The target is a bacterial Cupin 2 conserved barrel domain protein.

Target sequence: MTHPSSHGQIESRSSDREHPIPPTIDYWHVWTDEDGISHQSRCQIQDFTLKSISPPASPQWLEQMQQVGATVVFTVQPVGWIGTWHENPKPQWIIPLSGRWFVETMDGQRVEMGVGEISFGEDQNTKANAQGQKGHLSGTVGDVPAVLMIVQLEETPTIAQACRFR

Starting minibinder sequence: MKKKYPAKDLQKVSRASNEAMPNNEEANEKFQVAFFAGVASGGDRELFKEAVRALEEAKDKHGIDTDKVLKLFRELFPDV

The predicted pose of the binder on its target:
């Protein structure tokens, strides 16, 4: 039995859009190019599958990306906090729970993120530039602390592959 | 009773400390922790004194030029 709402993602142009369209989740990928320069790209988590995560629970759209060890960290960046240029210590997801923060990469791009705007920090293996900067710079945006959940992954970073989760 | 400080002014102090102590993470952290704890506590004078002592220690033990950090800090907290 197909879900009655599965065609709710149907675009206005095609009747074959009656099939459900899997969701996507946006993220910012902080990555290092072949020259050791960090960048940020807006990417999407894709390839969701409708299935039960815990039978007999009803199905949900799921995307399981890795099965690696992880360290979960919660941090609160005070108002006015600014970091130093450094690499993420390991590939890690950074999820704002409240407030806003920014990430600036060596290419000069600055991205501000609040609740629902997640980052995947994978800027290992940068090469310091003429100013001695490597990795990224970050800091708190606005007049409230940035509350962040970090999921640090036990895996080797991938270099020169923006949006590597598709 | 409780003072609010503009985020940009707090960030100037934090940035100045980072720039003054780029090669001594321990000294920088000692200042930053006391500084932000003092701010979070609504201007706790003893925590701000501890922040000043961290700058004095950085100068005395490591020869770090802390003058800019102290100047910016005292523009926000002149009674310390």
């Amino acid at each position: 039995m197909t879900h009655p709402s599965s065609h709710g993602q149907i675009e206005s142009r095609s009747s074959d859009r009656e099939h459900p369209i899997p969701p996507t989740i946006d993220y910012w990928h902080v990555w290092t190019d072949e020259d050791g320069i960090s960048h940020q790209s807006r990417c999407q988590i894709q390839d969701f599958t409708l299935k039960s995560i815990s039978p007999p629970a009803s199905p949900q759209w799921l995307e399981q990306m890795q099965q690696v060890g992880a360290t979960v960290v919660f941090t609160v960046q005070p108002v006015g906090w600014i970091g130093t240029w450094h690499e993420n210590p390991k590939p890690q997801w950074i999820i704002p729970l409240s407030g806003r923060w920014f990430v600036e990469t060596m290419d000069g791009q600055r991205v501000e993120m609040g609740v629902g705007e997640i980052s995947f920090g994978e800027d290992q293996n940068t090469k310091a530039n003429a100013q001695g900067q490597k990795g990224h710079l970050s800091g708190t945006v606005g007049d409230v602390p940035a509350v962040l959940m970090i999921v640090q992954l036990e895996e080797t970073p991938t270099i020169a592959q923006a949006c590597r989760f598709r | 009773m409780k003072k609010k400080y503009p985020a940009k002014d707090l960030q100037k102090v934090s940035r100045a400390s980072n720039e003054a102590m780029p090669n001594n993470e321990e000294a920088n952290e000692k200042f930053q922790v006391a500084f932000f704890a003092g701010v979070a506590s609504g201007g706790d004078r003893e925590l701000f004194k501890e922040a000043v002592r961290a700058l004095e220690e950085a100068k005395d033990k490591h020869g770090i030029d802390t003058d800019k950090v102290l100047k910016l800090f005292r523009e926000l907290f002149p009674d310390v």

None of these binders has been made or assayed, and all structures and effects on binding are computed predictions.

## Trial 1: N18Q

The mutation N18Q, in helix 1 of the binder, is predicted to destabilize the complex severely. In the parent, N18 hydrogen-bonds to the backbone of target loop residues I82 and G83 and rests against T84. Glutamine keeps the amide but carries it one methylene farther out, which may spoil the hydrogen-bond geometry. The variant cannot be placed reliably on the target, and the starting design remains the parent.

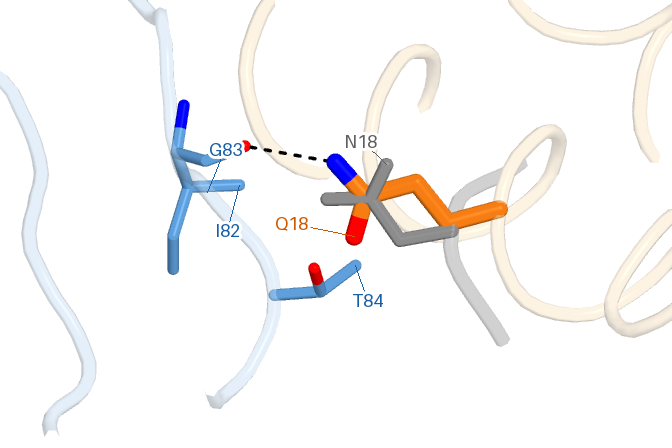
N18Q beside target I82, G83 and T84, with the old side chain in gray, the new one in orange and target residues in blue. Only one of the repeated predictions is pictured each time, with dashes for its possible hydrogen bonds; the discussion ignores those that don't recur across predictions.

## Trial 2: N18W

At the same position, N18W is expected to hurt binding greatly. No dependable bound arrangement emerges, so the contacts of tryptophan are unknown. Its bulky indole probably cannot stand in for a small amide along the backbone of target I82 and G83. N18 is retained.

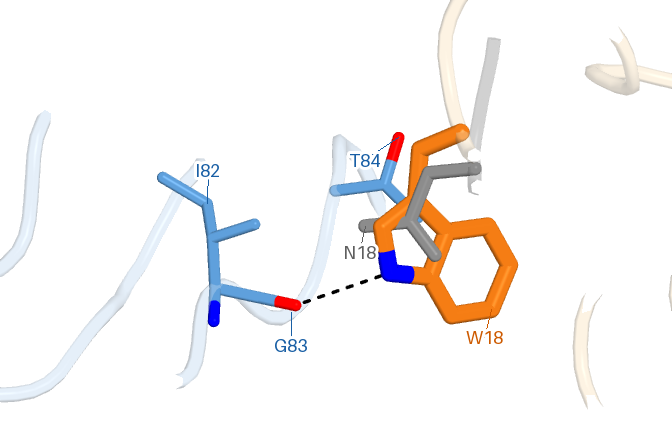
N18W shown with target I82, G83 and T84.

## Trial 3: L47A

L47A, in binder helix 3, leaves predicted binding essentially unchanged. Neither leucine nor alanine makes a persistent contact with the target, which is consistent with the interface being indifferent to the shorter side chain. The mutation is not carried forward.

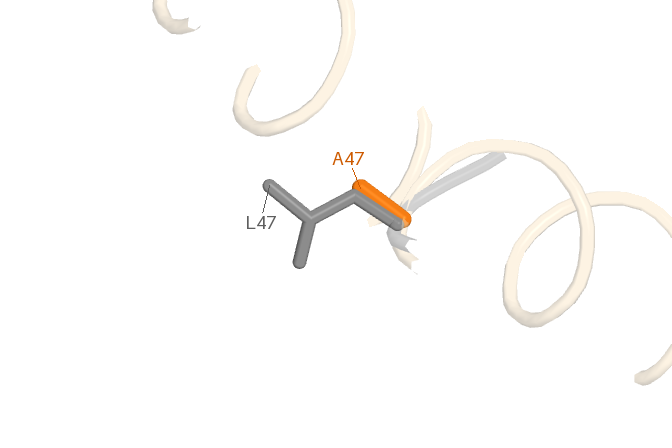
L47A, with no target residue near enough to be drawn.

## Trial 4: Q11D

Strong destabilization of the complex is predicted for Q11D in helix 1. The parent's Q11 lies against target G80 and I82, whereas the variant has no well-defined binding position. Aspartate is shorter and negatively charged, so it may lose that packing while bringing a carboxylate, which is costly to desolvate, near a nonpolar side chain. The parent keeps Q11.

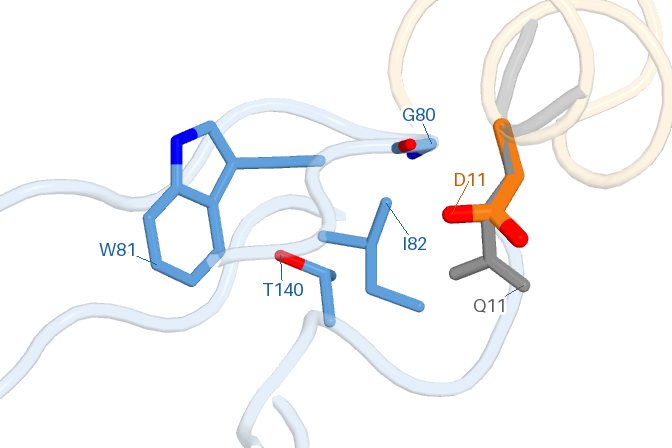
Q11D laid onto the parent's pose, with target G80, W81, I82 and T140.

## Trial 5: Q11I

Q11I is expected to hurt binding. The modelled placement is too uncertain to show whether isoleucine preserves the contacts of glutamine with target G80 and I82. Hydrophobicity alone appears insufficient here, perhaps because a β-branched residue lacks the reach, flexibility and polar tip of glutamine. The mutation is discarded.

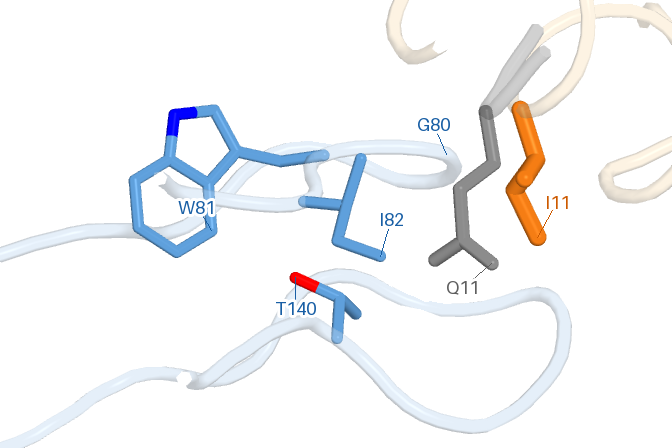
Q11I with target G80, W81, I82 and T140.

## Trial 6: Q11Y

Introducing an aromatic ring with Q11Y is predicted to destabilize the complex markedly. The parent's packing against target G80 and I82 gives way to an unresolved binding mode. One possible reading is that a broad, rigid ring cannot follow the loop surface as a slender, flexible chain does. Q11 again stays.

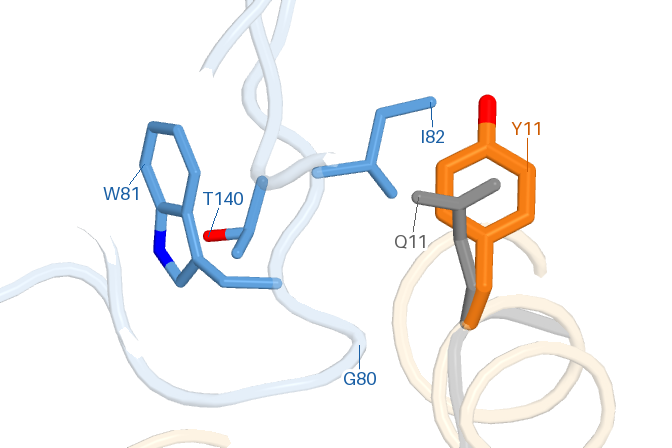
Q11Y superimposed on the parent's pose, alongside target G80, W81, I82 and T140.

## Trial 7: S14N

S14N, in helix 1, is expected to help binding substantially. Serine only grazes target G80, W81 and I82, while asparagine packs against I82 and hydrogen-bonds to its backbone. The longer side chain seems to bridge a gap that serine leaves open. Loops often expose main-chain groups that lack partners within their own protein, and an amide, being both donor and acceptor, is well suited to them. The S14N design becomes the parent.

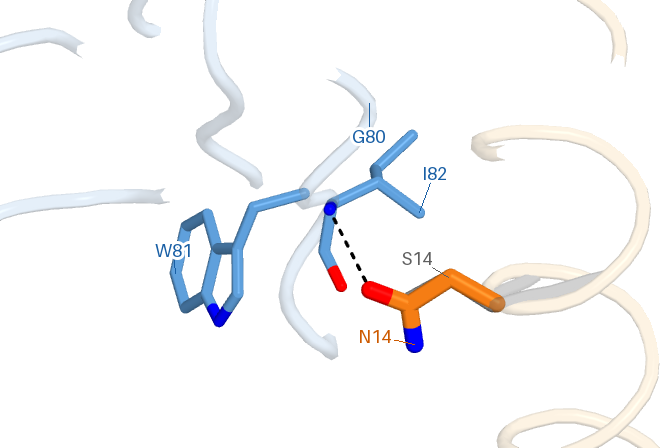
S14N next to target G80, W81 and I82.

## Trial 8: V33T

No appreciable change in the stability of the complex is predicted for V33T in helix 2. Threonine resembles valine in shape, with a hydroxyl in place of a methyl, and neither residue engages the target consistently. The added polar group thus appears to have no partner across the interface. The parent retains V33.

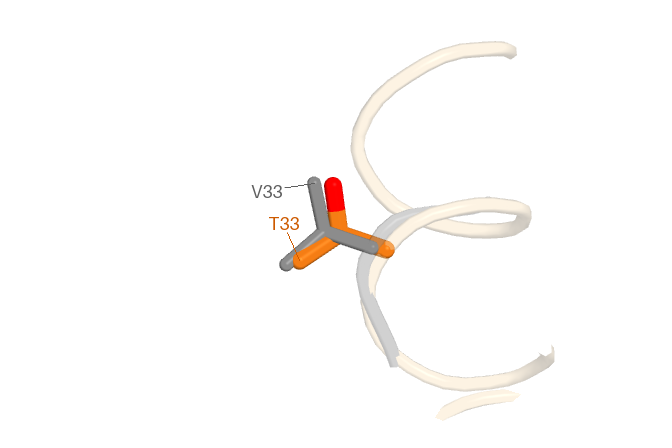
V33T, with no target residue within drawing range.

## Trial 9: F36Q

The helix 2 mutation F36Q is predicted to destabilize the complex greatly. F36 sits against target P78, G80 and W81, but glutamine only skims P78 and W81. Helix 1 contacts also change: binder Q11 and N14 gain hydrogen bonds to the backbone of target W81 and G80, respectively, while N14 loses both its hydrogen bond and its packing with target I82. The new polar contacts apparently cannot make up for these losses. F36 is kept.

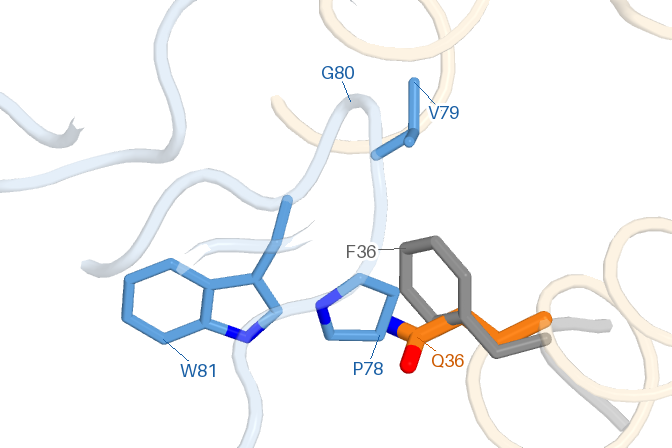
F36Q with target P78, V79, G80 and W81.

## Trial 10: N14F

Binding is expected to suffer with N14F in helix 1. Phenylalanine leans on target G80 and W81, replacing the packing and backbone hydrogen bond that asparagine makes with I82. Binder F36 also loses its contact with target W81. The new ring may therefore compete with F36 for the same surface, while offering no polar group to the loop backbone. The parent keeps N14.

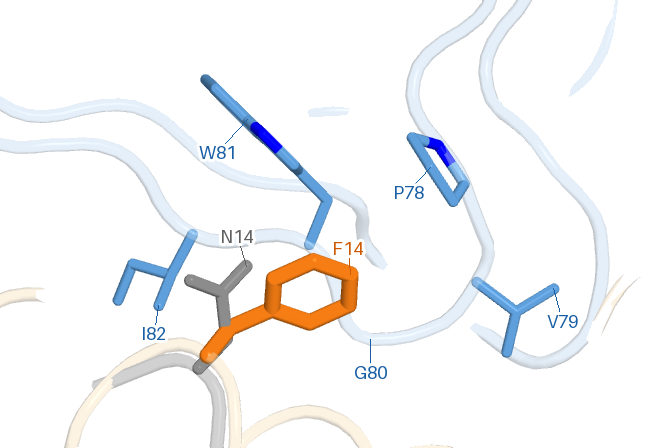
N14F beside target P78, V79, G80, W81 and I82.

## Trial 11: R15K

R15K, in helix 1, is expected neither to help nor to hurt. Arginine rests on target I82, whereas lysine keeps the positive charge but makes only glancing contact. This suggests that close packing from position 15 contributes little. The parent is unchanged.

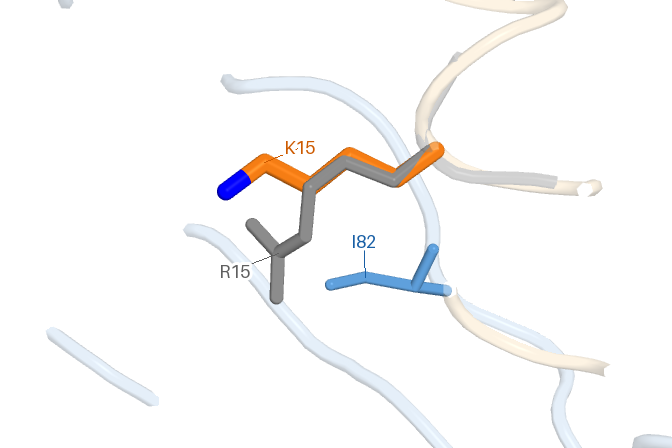
R15K and target I82.

## Trial 12: N18T

A large loss of complex stability is predicted for N18T. Threonine lacks the hydrogen bonds that N18 forms with the backbone of target I82 and G83, and it only brushes T84. Its hydroxyl sits closer to the helix than the asparagine amide and probably cannot reach the loop. The mutation is not adopted.

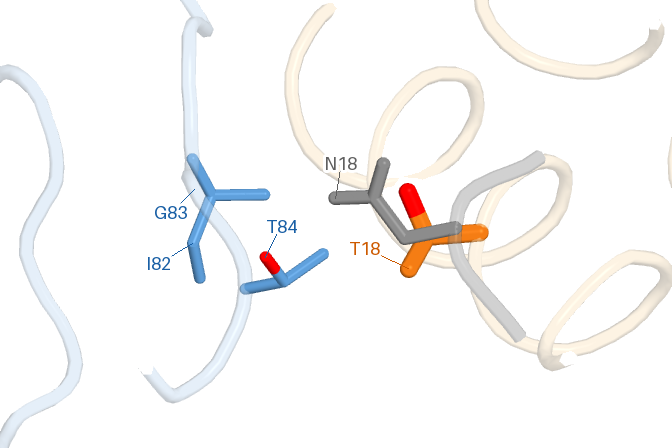
N18T alongside target I82, G83 and T84.

## Trial 13: Q11R

Q11R is predicted to leave the complex about as stable as with the parent. Arginine preserves the packing against target G80 and I82 and adds hydrogen bonds to the backbone of G80 and of T140, a strand residue. It also brings a positive charge close to target R110, and repulsion may offset the new bonds. Taken with the aspartate, isoleucine and tyrosine variants, the result suggests that position 11 suits a long, flexible side chain with a polar end. Q11 remains in the parent.

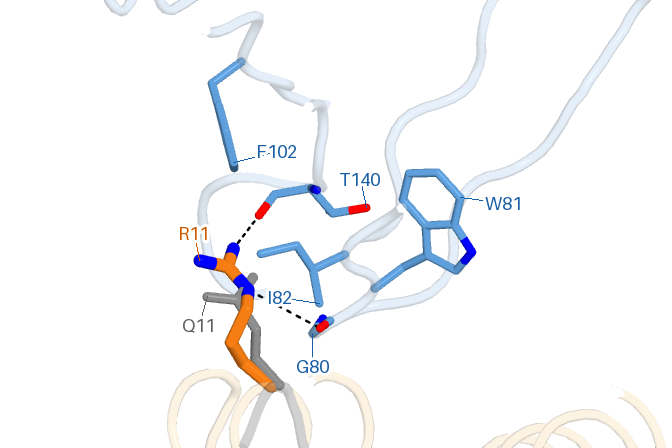
Q11R with target G80, W81, I82, F102 and T140.

## Trial 14: F36L

F36L is expected to hurt binding severely. Leucine makes only marginal contact with target V79 and W81, in place of the ring's packing against P78, G80 and W81. Binder Q11 gains hydrogen bonds to the backbone of target W81 and T140, and binder N14 switches its backbone partner from I82 to G80. Since both leucine and glutamine fare poorly, the site probably needs the size and flat face of an aromatic ring, which suit proline and tryptophan neighbors. The parent retains F36.

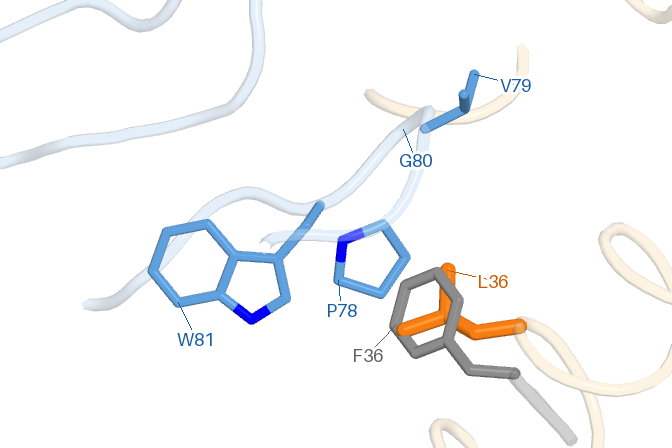
F36L next to target P78, V79, G80 and W81.

## Trial 15: N18S

Shortening position 18 with N18S is predicted to destabilize the complex. The hydrogen bonds to the backbone of target I82 and G83 disappear, and little contact with T84 remains. As with threonine, a short hydroxyl side chain seems unable to replace the amide, although the contacts do not explain why serine is the less damaging of the two. N18 stays.

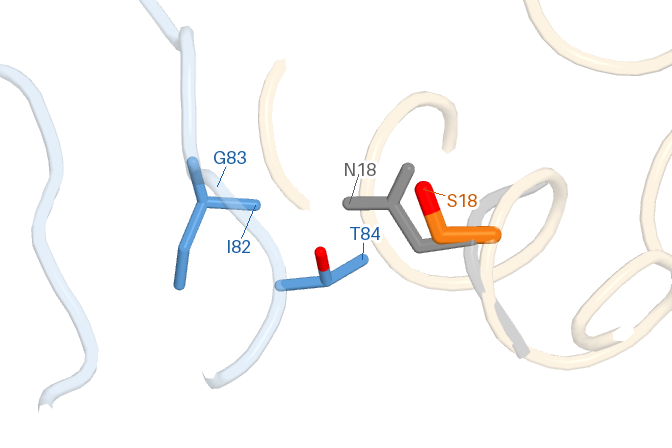
N18S beside target I82, G83 and T84.

## Trial 16: L10I

L10I, in helix 1, is predicted to stabilize the complex. Leucine packs against target V79, and isoleucine keeps that contact while extending it to G80. The two residues are hydrophobic isomers, so the gain plausibly comes from shape, with the branch nearer the backbone fitting this part of the loop more closely. The mutation is carried forward.

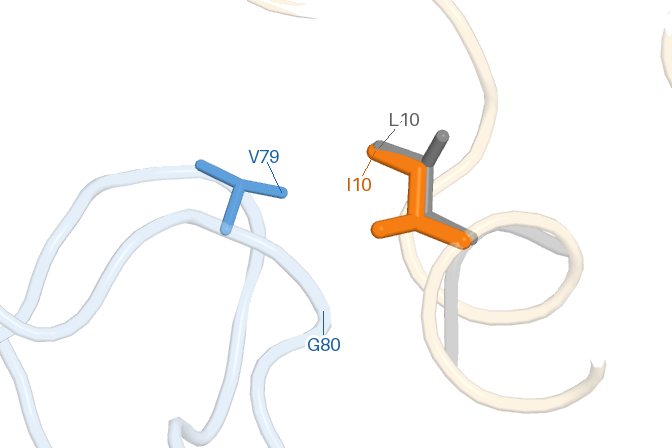
L10I with target V79 and G80.

## Final design and target preferences

The best design overall is S14N/L10I, which is predicted to form a much more stable complex than the starting binder and has a confidently modelled interface.

Final minibinder sequence: MKKKYPAKDIQKVNRASNEAMPNNEEANEKFQVAFFAGVASGGDRELFKEAVRALEEAKDKHGIDTDKVLKLFRELFPDV

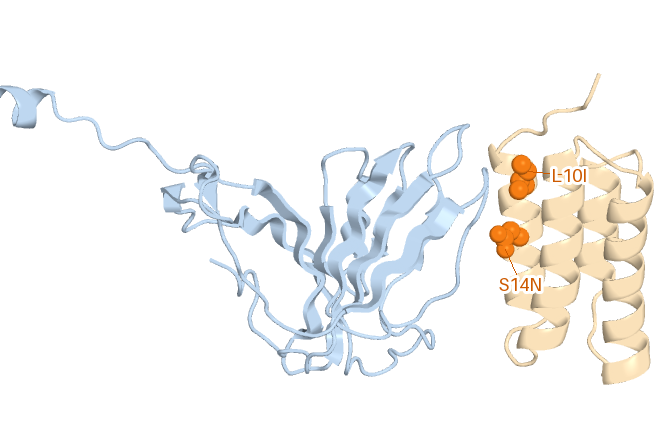
The whole final complex, with the target in pale blue, the binder in pale orange and the side chains changed by S14N/L10I as orange spheres.

The predictions favor a binder that meets the target loop from P78 to T84 with amides for its backbone and well-fitted nonpolar groups for its surface. Asparagine is preferred at binder position 14, where it hydrogen-bonds to target I82, and at position 18, where it bonds to I82 and G83. Short hydroxyl side chains and the aromatic residues tried are disfavored at both positions, and even glutamine is a poor substitute at 18.

For packing, the predictions favor phenylalanine at binder position 36, against target P78 and W81 in the final design, and isoleucine over leucine at position 10, against V79 and G80. Binder position 11, on target G80 and I82, accepts glutamine or arginine, while aspartate, isoleucine and tyrosine are best avoided. Position 15 tolerates arginine or lysine, and the mutations tried away from the interface at 33 and 47 make little difference. Additional hydrogen bonds do not by themselves improve predicted binding when they come with a nearby like charge or with the loss of the F36 ring.